# Molecular recognition at the surface of a CREG-like barrel

An aspartate on a loop marks this site, its negative charge set beside a nonpolar patch formed by an isoleucine, a phenylalanine and a tyrosine. The target is a CREG-like beta-barrel domain-containing protein from Bdellovibrionota, possibly one domain of it, and the binder is a helical minibinder of 90 residues. All structures and effects described here are computed rather than measured.

Target sequence: MTTNEQWNTALELLENCREGILSTHSLDVPGYPFGSLTPYALDQNNRPVILISAIAQHTKNLITNPKVCLTVAETADTQNKQALARLSFMADAELVSKDQDTFDRYFARFPESRAYFGTHDFAFYRLNPVRLRFIGGFGKIFWIEKEALK

Starting binder: SELRKMANVLEALEKLYEEYKKLNKEGKVDEEKFFKKFVKEFKEKAKKEGLDEDIFNRMLRIILSVRSNFPLPNEKVYRIILPAFGMMLQ

The predicted pose of the binder on its target:
């Protein structure tokens, strides 16, 4: 598979999923990862954007150490779960403060979240890619370098 | 811890929402009265747990903001509020 085909395969999974497990560096249990269920949308450059609470553990973890992984996976009722596609999106998290296009994309996917965003207890973070790992059905196992995302 | 206090408050509200679903299925819910009961339960449980004032105010703002987006406090109001509190616990 070409670099473009590999990225397009991973992007299809990202577009079809609505949530993933966000892995952050735990402040409460130092040296251990913390996993949290996190909805996301894609910005105009196909970077995941999350809306998370200022007081949540994963937010405090992420502010202290912005190195994260968003894991997304295909869901199906199958006897062979290991054939399902999954992607590890290793990234540096960044606060998004003035990007109405990104906000509008998130709210188009999660319109009800606008009701609580206005309270200022939630903030947007972009996941800037470092390196991606795709694992799918037989023969679809590859790394995607951040340069492929353009 | 403060997360435990929040979790106890959320648990009480989730139990109250289970009552809402039962009454709603039977067509017996008074939506305005039930929402007043929900807000009262939030305030009473938060006080009993000794929830931090800043966290209490943040949660109350979410309740009121979500309520204001609907003409009646129907099931959608609870289905937005409760997951938002769940996300605050993460």
């Amino acid at each position: 598979m070409t670099t473009n085909e590999q990225w397009n395969t991973a992007l299809e999974l990202l577009e079809n999923c609505r949530e993933g497990i966000l892995s952050t560096h735990s402040l409460d249990v130092p040296g251990y990862p913390f996993g949290s269920l996190t909805p996301y949308a894609l910005d105009q450059n196909n970077r995941p954007v999350i809306l998370i609470s200022a007081i949540a553990q994963h937010t405090k973890n992420l502010i202290t150490n912005p190195k994260v992984c968003l894991t997304v996976a295909e869901t199906a009722d199958t006897q062979n779960k290991q054939a399902l596609a999954r992607l590890s999106f290793m990234a540096d998290a960044e606060l998004v403060s003035k990007d109405q296009d990104t906000f509008d994309r998130y709210f188009a996917r999660f319109p009800e979240s606008r009701a609580y965003f206005g309270t200022h207890d939630f903030a947007f973070y972009r996941l800037n890619p470092v390196r991606l790992r795709f694992i799918g059905g037989f023969g679809k196992i590859f790394w995607i370098e951040k340069e492929a995302l353009k | 811890s403060e997360l435990r206090k929040m979790a106890n408050v959320l648990e009480a509200l989730e139990k109250l929402y289970e009552e809402y679903k039962k009454l709603n299925k039977e067509g017996k819910v008074d939506e305005e009265k039930f929402f007043k009961k929900f807000v009262k339960e939030f305030k009473e449980k938060a006080k009993k747990e000794g929830l931090d004032e800043d966290i209490f105010n943040r949660m109350l703002r979410i309740i009121l903001s979500v309520r204001s987006n609907f003409p009646l406090p129907n099931e959608k109001v609870y289905r937005i509020i409760l997951p938002a509190f769940g996300m605050m616990l993460q």

The aspartate is target D121, and the patch comprises target I55, F122 and Y116. Each mutant carries substitutions in the binder and is compared with the incumbent, the best design up to that point.

## The two ends of the binder

The first mutant combines R58K and Q90W. Binder R58, on helix 3, lies against target I55 and D121 and forms a salt bridge with the latter. The terminal Q90 touches target S36, L37 and H58 and hydrogen-bonds to the L37 backbone. Per the model, binding moves downward from the starting design. Lysine keeps the salt bridge but packs less closely on D121. Tryptophan reaches target F34 but gives up the L37 bond, and the added bulk may be poor compensation.

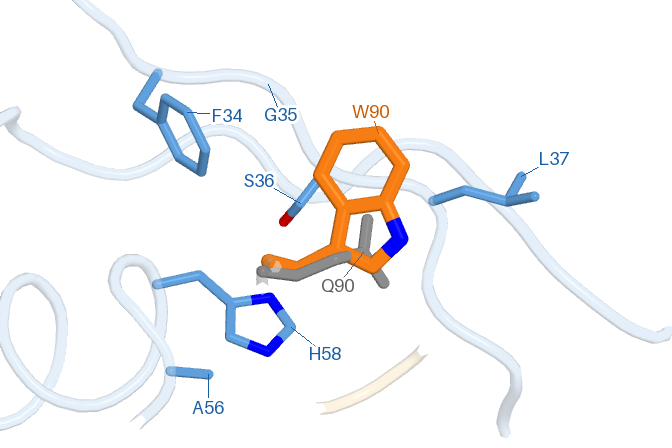
Q90W beside target F34, S36, L37 and H58, with the old side chain gray, the new one orange and the target blue. Dashes in these pictures mark polar contacts in a single prediction; the text goes by what most predictions agree on, which may be fewer bonds.

L3Y and Q90E alter both ends of the starting design; the helix 1 leucine touches only target Q57, and the glutamine sits by target L37. Predicted binding improves, and this mutant becomes the incumbent. Tyrosine adds hydrogen bonds to target K60 and the I55 backbone, while glutamate retains the L37 bond. The tyrosine hydroxyl is a plausible source of the gain, though glutamate may contribute.

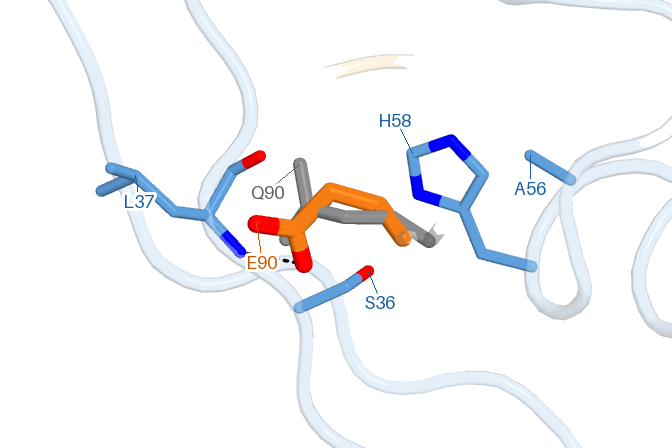
Q90E beside target S36, L37, A56 and H58.

## The faces of helices 3 and 4

L10K, N69S and I80T come next. Binder L10 has no steady target contact, N69 rests on target A115, and I80 on target E112 and Y116. The binder bearing all three is predicted to stick better than the incumbent, and replaces it. Lysine stays out of contact, serine only grazes A115, and threonine keeps both of isoleucine's partners. A more polar side chain may suit the charged E112, but the contacts offer no clear explanation.

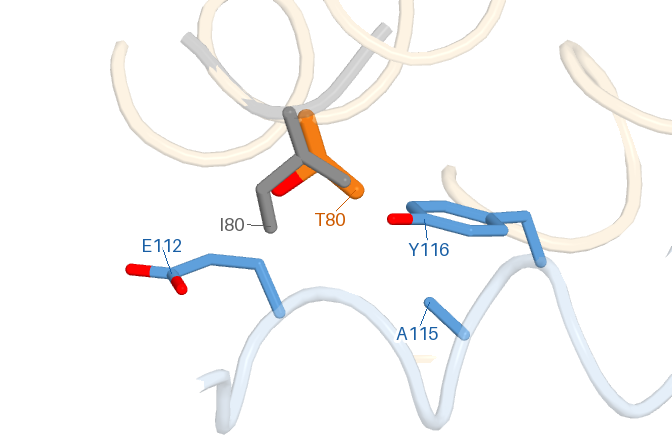
I80T beside target E112, A115 and Y116.

Y3F removes the hydroxyl from the tyrosine that bonds to target I55, Q57 and K60. It comes with M87V and M88L on helix 4, where binder M87 covers target Y116 and F122, and M88 covers target S53 and I55. Engineered into the incumbent, the set greatly loosens predicted binding. Phenylalanine loses the hydrogen bonds, valine misses Y116, and leucine trades S53 for F122. Branched side chains may follow this surface less well than flexible methionines.

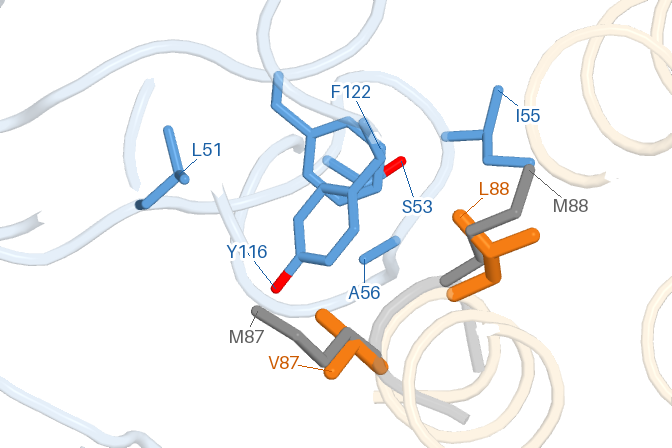
M87V and M88L beside target S53, I55, Y116 and F122.

Another mutant joins R61K, V66S and L89R. Binder R61 lies on target T119 and pairs with D121, V66 touches target A115, and L89 brushes target Q57. The computed verdict is a probable impairment, and a large one. The model cannot place this binder with confidence, so its contacts are unknown and no single substitution can be blamed.

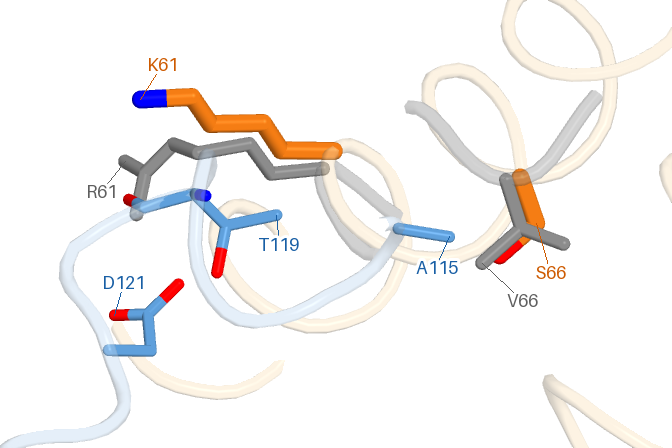
R61K and V66S, laid onto the earlier design's pose, near target A115, T119 and D121.

## The aspartate and the terminal contact

R61N replaces that same partner of target D121, while E90R reverses the side-chain charge beside target S36, L37 and H58. The predicted effect is weaker binding. Asparagine scarcely reaches T119 or D121, and binder S65 loses its bond to the target A115 backbone. Arginine leaves S36 but still bonds to L37, so the missing salt bridge is a reasonable suspect.

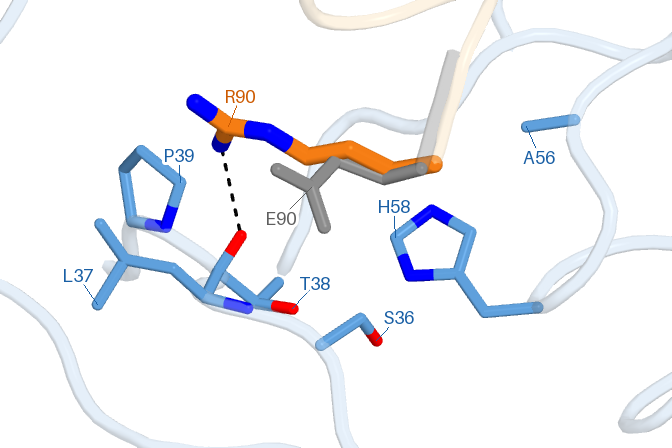
E90R beside target S36, L37, A56 and H58.

M88F and E90H put rings in place of the methionine on target S53 and I55 and the glutamate by target L37. Modelled binding moves downward. Phenylalanine adds contact with target F122, but histidine withdraws from S36 and L37, losing the L37 hydrogen bond. That loss may outweigh the extra packing, or the rigid phenyl ring may itself fit poorly.

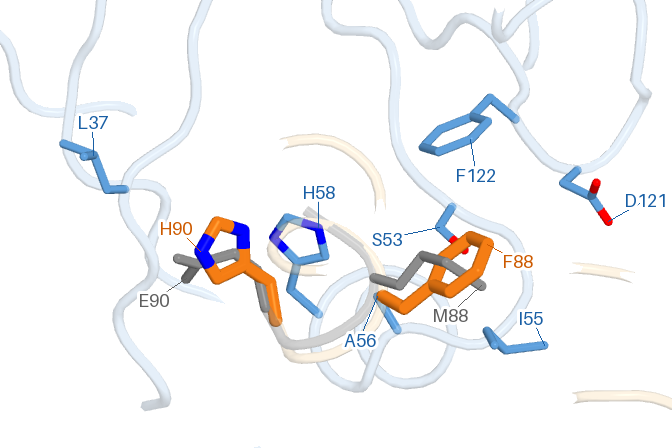
E90H and M88F beside target L37, S53, I55, H58 and F122.

R58I changes the arginine spanning target I55 and D121, and A84Y enlarges the helix 4 alanine facing target Y116. Predicted binding suffers badly. Isoleucine touches D121 but cannot pair with its charge. Tyrosine reaches target S113, Y116 and F122, while binder M87 loses both aromatic partners, which suggests crowding on top of the lost salt bridge.

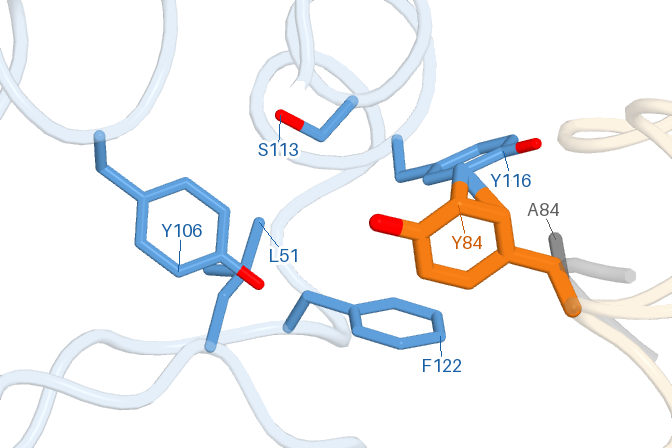
A84Y beside target S113, Y116 and F122.

## Hydrogen bonds to the target backbone

S65Y and E90D replace the helix 3 serine bonded to the target A115 backbone and the glutamate bonded to that of target L37. This binder is expected to stick worse than the incumbent. Tyrosine spreads over target A115, G118 and T119, but both bonds disappear. Aspartate has glutamate's charge yet misses S36 and L37, so charge alone seems insufficient there.

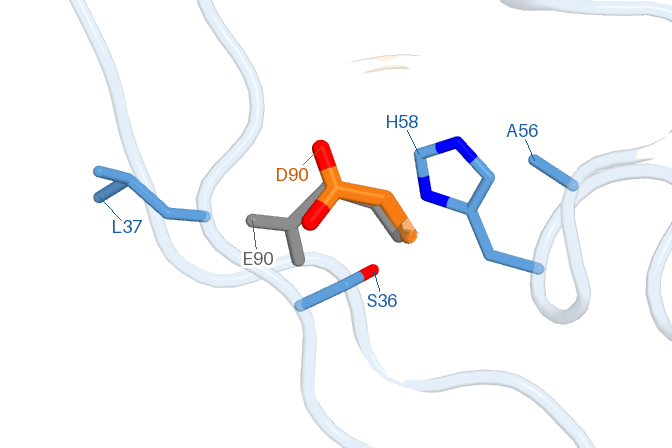
E90D beside target S36, L37, A56 and H58.

Y3I, T80F and E90N change the tyrosine by target Q57 and K60, the threonine on target E112 and Y116, and the terminal glutamate by target L37. Together they roughly preserve predicted binding, and the incumbent stays. Isoleucine loses the tyrosine's hydrogen bonds, phenylalanine touches E112 and bonds to Y116 through its backbone, and asparagine keeps the L37 bond. Either the binder's tyrosine is dispensable or the other changes offset its loss.

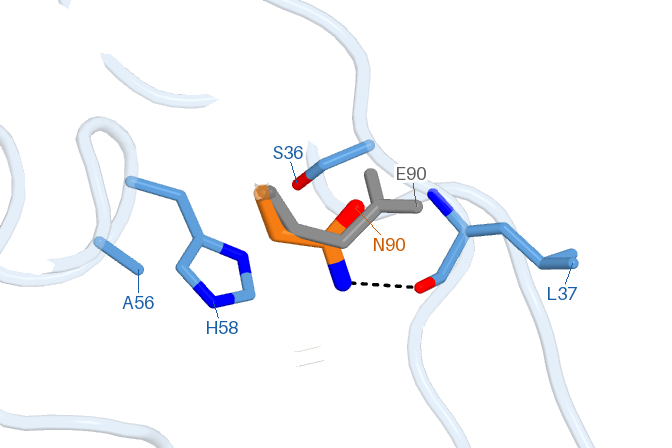
E90N beside target S36, L37, A56 and H58.

Y3E and S65H replace the tyrosine bonded to target I55, Q57 and K60 and the serine bonded to target A115. The modelled result is a probable impairment. Glutamate bonds to Q57 alone, forming no salt bridge with K60. Histidine keeps the A115 bond and adds target G118 and T119, but binder T80 slips off target Y116, hinting at a less favorable seating.

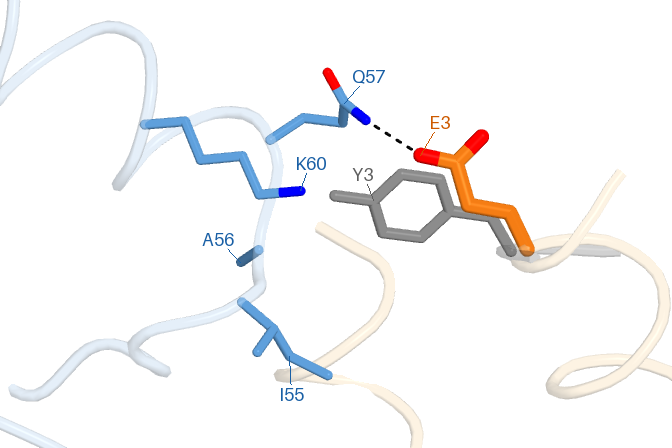
Y3E beside target I55, Q57 and K60.

## The aromatic patch and its rim

R61Y and A84T replace the arginine on target T119 and D121 and the alanine on target Y116. Binding is expected to get weaker. Tyrosine keeps T119 but forfeits the salt bridge, and the bond from binder S65 to target A115 goes too. Threonine adds target F122, apparently too little to repay those losses.

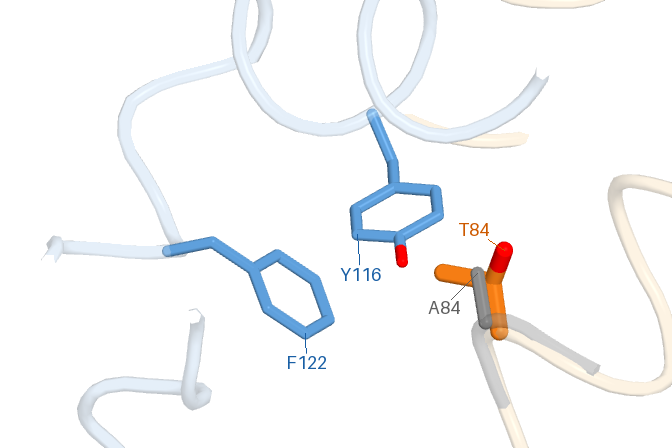
A84T beside target Y116 and F122.

R58K returns, now with E90F; the arginine touches target I55 and D121, and the glutamate target S36, L37 and H58. Per the model, binding moves sharply downward. Lysine keeps the salt bridge but leaves I55, and phenylalanine keeps the packing but not the L37 bond. Each seems to do only part of its predecessor's job.

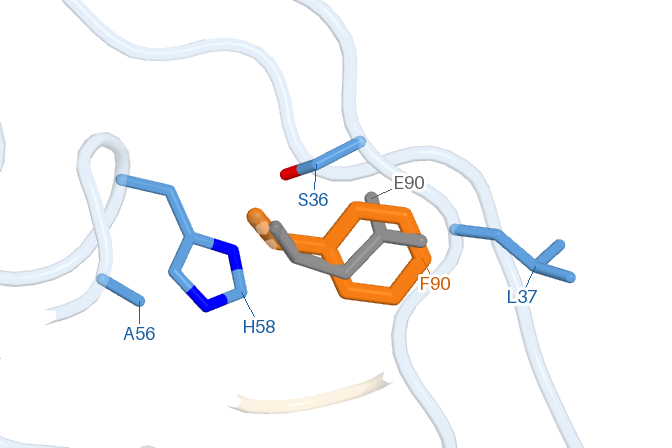
E90F beside target S36, L37, A56 and H58.

Y3L restores leucine in place of the tyrosine by target Q57 and K60, and R58H changes the arginine on target I55 and D121. Computed binding suffers. Leucine merely touches Q57. The binder's histidine keeps both of arginine's neighbors, but a hydrogen bond replaces the salt bridge, probably a weaker link from a mostly neutral ring.

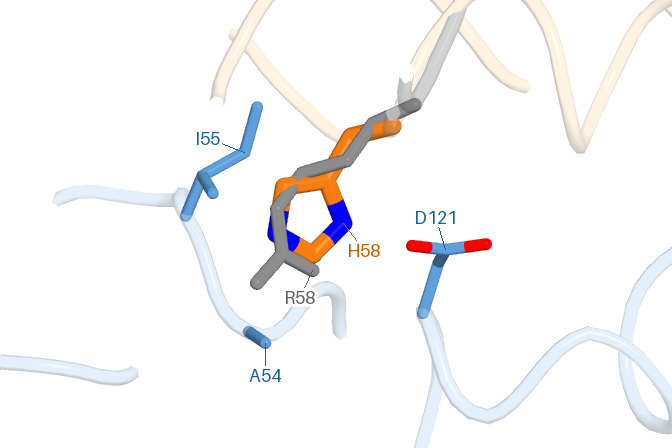
R58H beside target A54, I55 and D121.

M88I and E90L put branched hydrocarbons in place of the methionine on target S53 and I55 and the glutamate by target L37. This binder is predicted to stick far worse than the incumbent. Isoleucine keeps methionine's partners and adds target F122, whereas leucine loses L37 altogether. The missing polar contact and a stiffer residue at binder position 88 could both contribute.

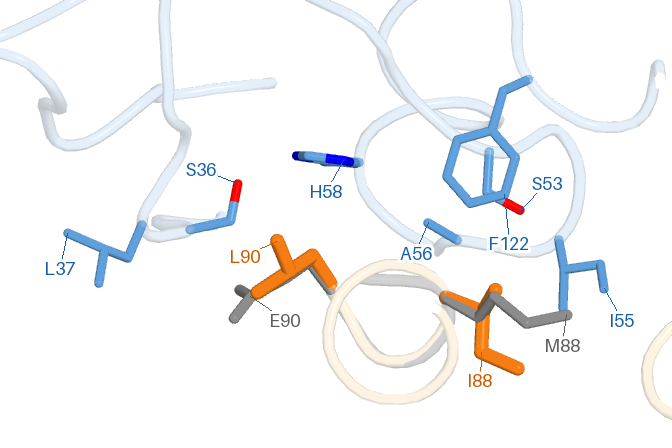
E90L and M88I beside target S36, L37, S53, I55 and H58.

E2I on helix 1 and P83T on helix 4 replace residues with no steady target contact. Engineered into the incumbent, they tighten predicted binding and are kept. Isoleucine remains out of contact and threonine only skims target Y116, but binder R79 gains a salt bridge with target E112. Removing a proline may let helix 4 settle more favorably, although the two substitutions are not tested apart.

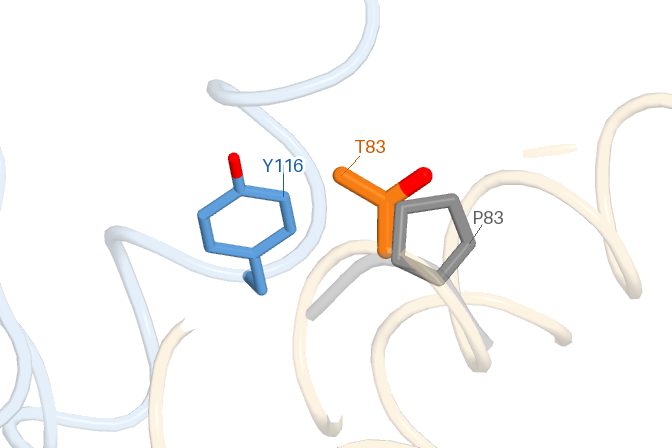
P83T beside target Y116.

## What the site asks of a binder

The best design carries E2I, L3Y, L10K, N69S, I80T, P83T and Q90E, and is predicted to bind far better than the start, with a confidently modelled interface.

Final binder: SIYRKMANVKEALEKLYEEYKKLNKEGKVDEEKFFKKFVKEFKEKAKKEGLDEDIFNRMLRIILSVRSSFPLPNEKVYRTILTAFGMMLE

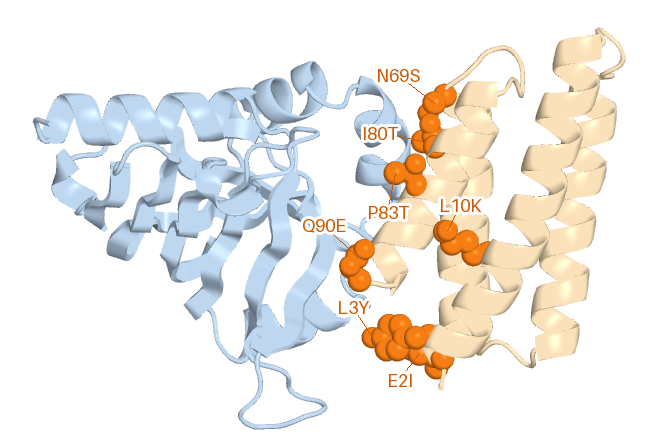
The final complex, with the target pale blue, the binder pale orange and the side chains that differ from the start as orange spheres.

Since every mutant combines substitutions, preferences at single positions are inferences. The predictions favor arginines at binder positions 58 and 61, both paired with target D121. Over target I55, Y116 and F122, they favor flexible methionines at binder positions 87 and 88, with a small alanine at 84.

Around this center, the predictions favor polar side chains: binder S65 for the target A115 backbone, R79 and T80 for target E112, and, less strictly, Y3 for target I55 and K60. Binder position 90 suits a residue that bonds to the target L37 backbone, such as glutamate, glutamine or asparagine.

The changes to avoid, by these predictions, are replacing either arginine that pairs with D121, putting rings or hydrocarbons at the binder's C-terminus, and adding bulk or branching over the nonpolar patch. Proline at binder position 83 may also be best left out.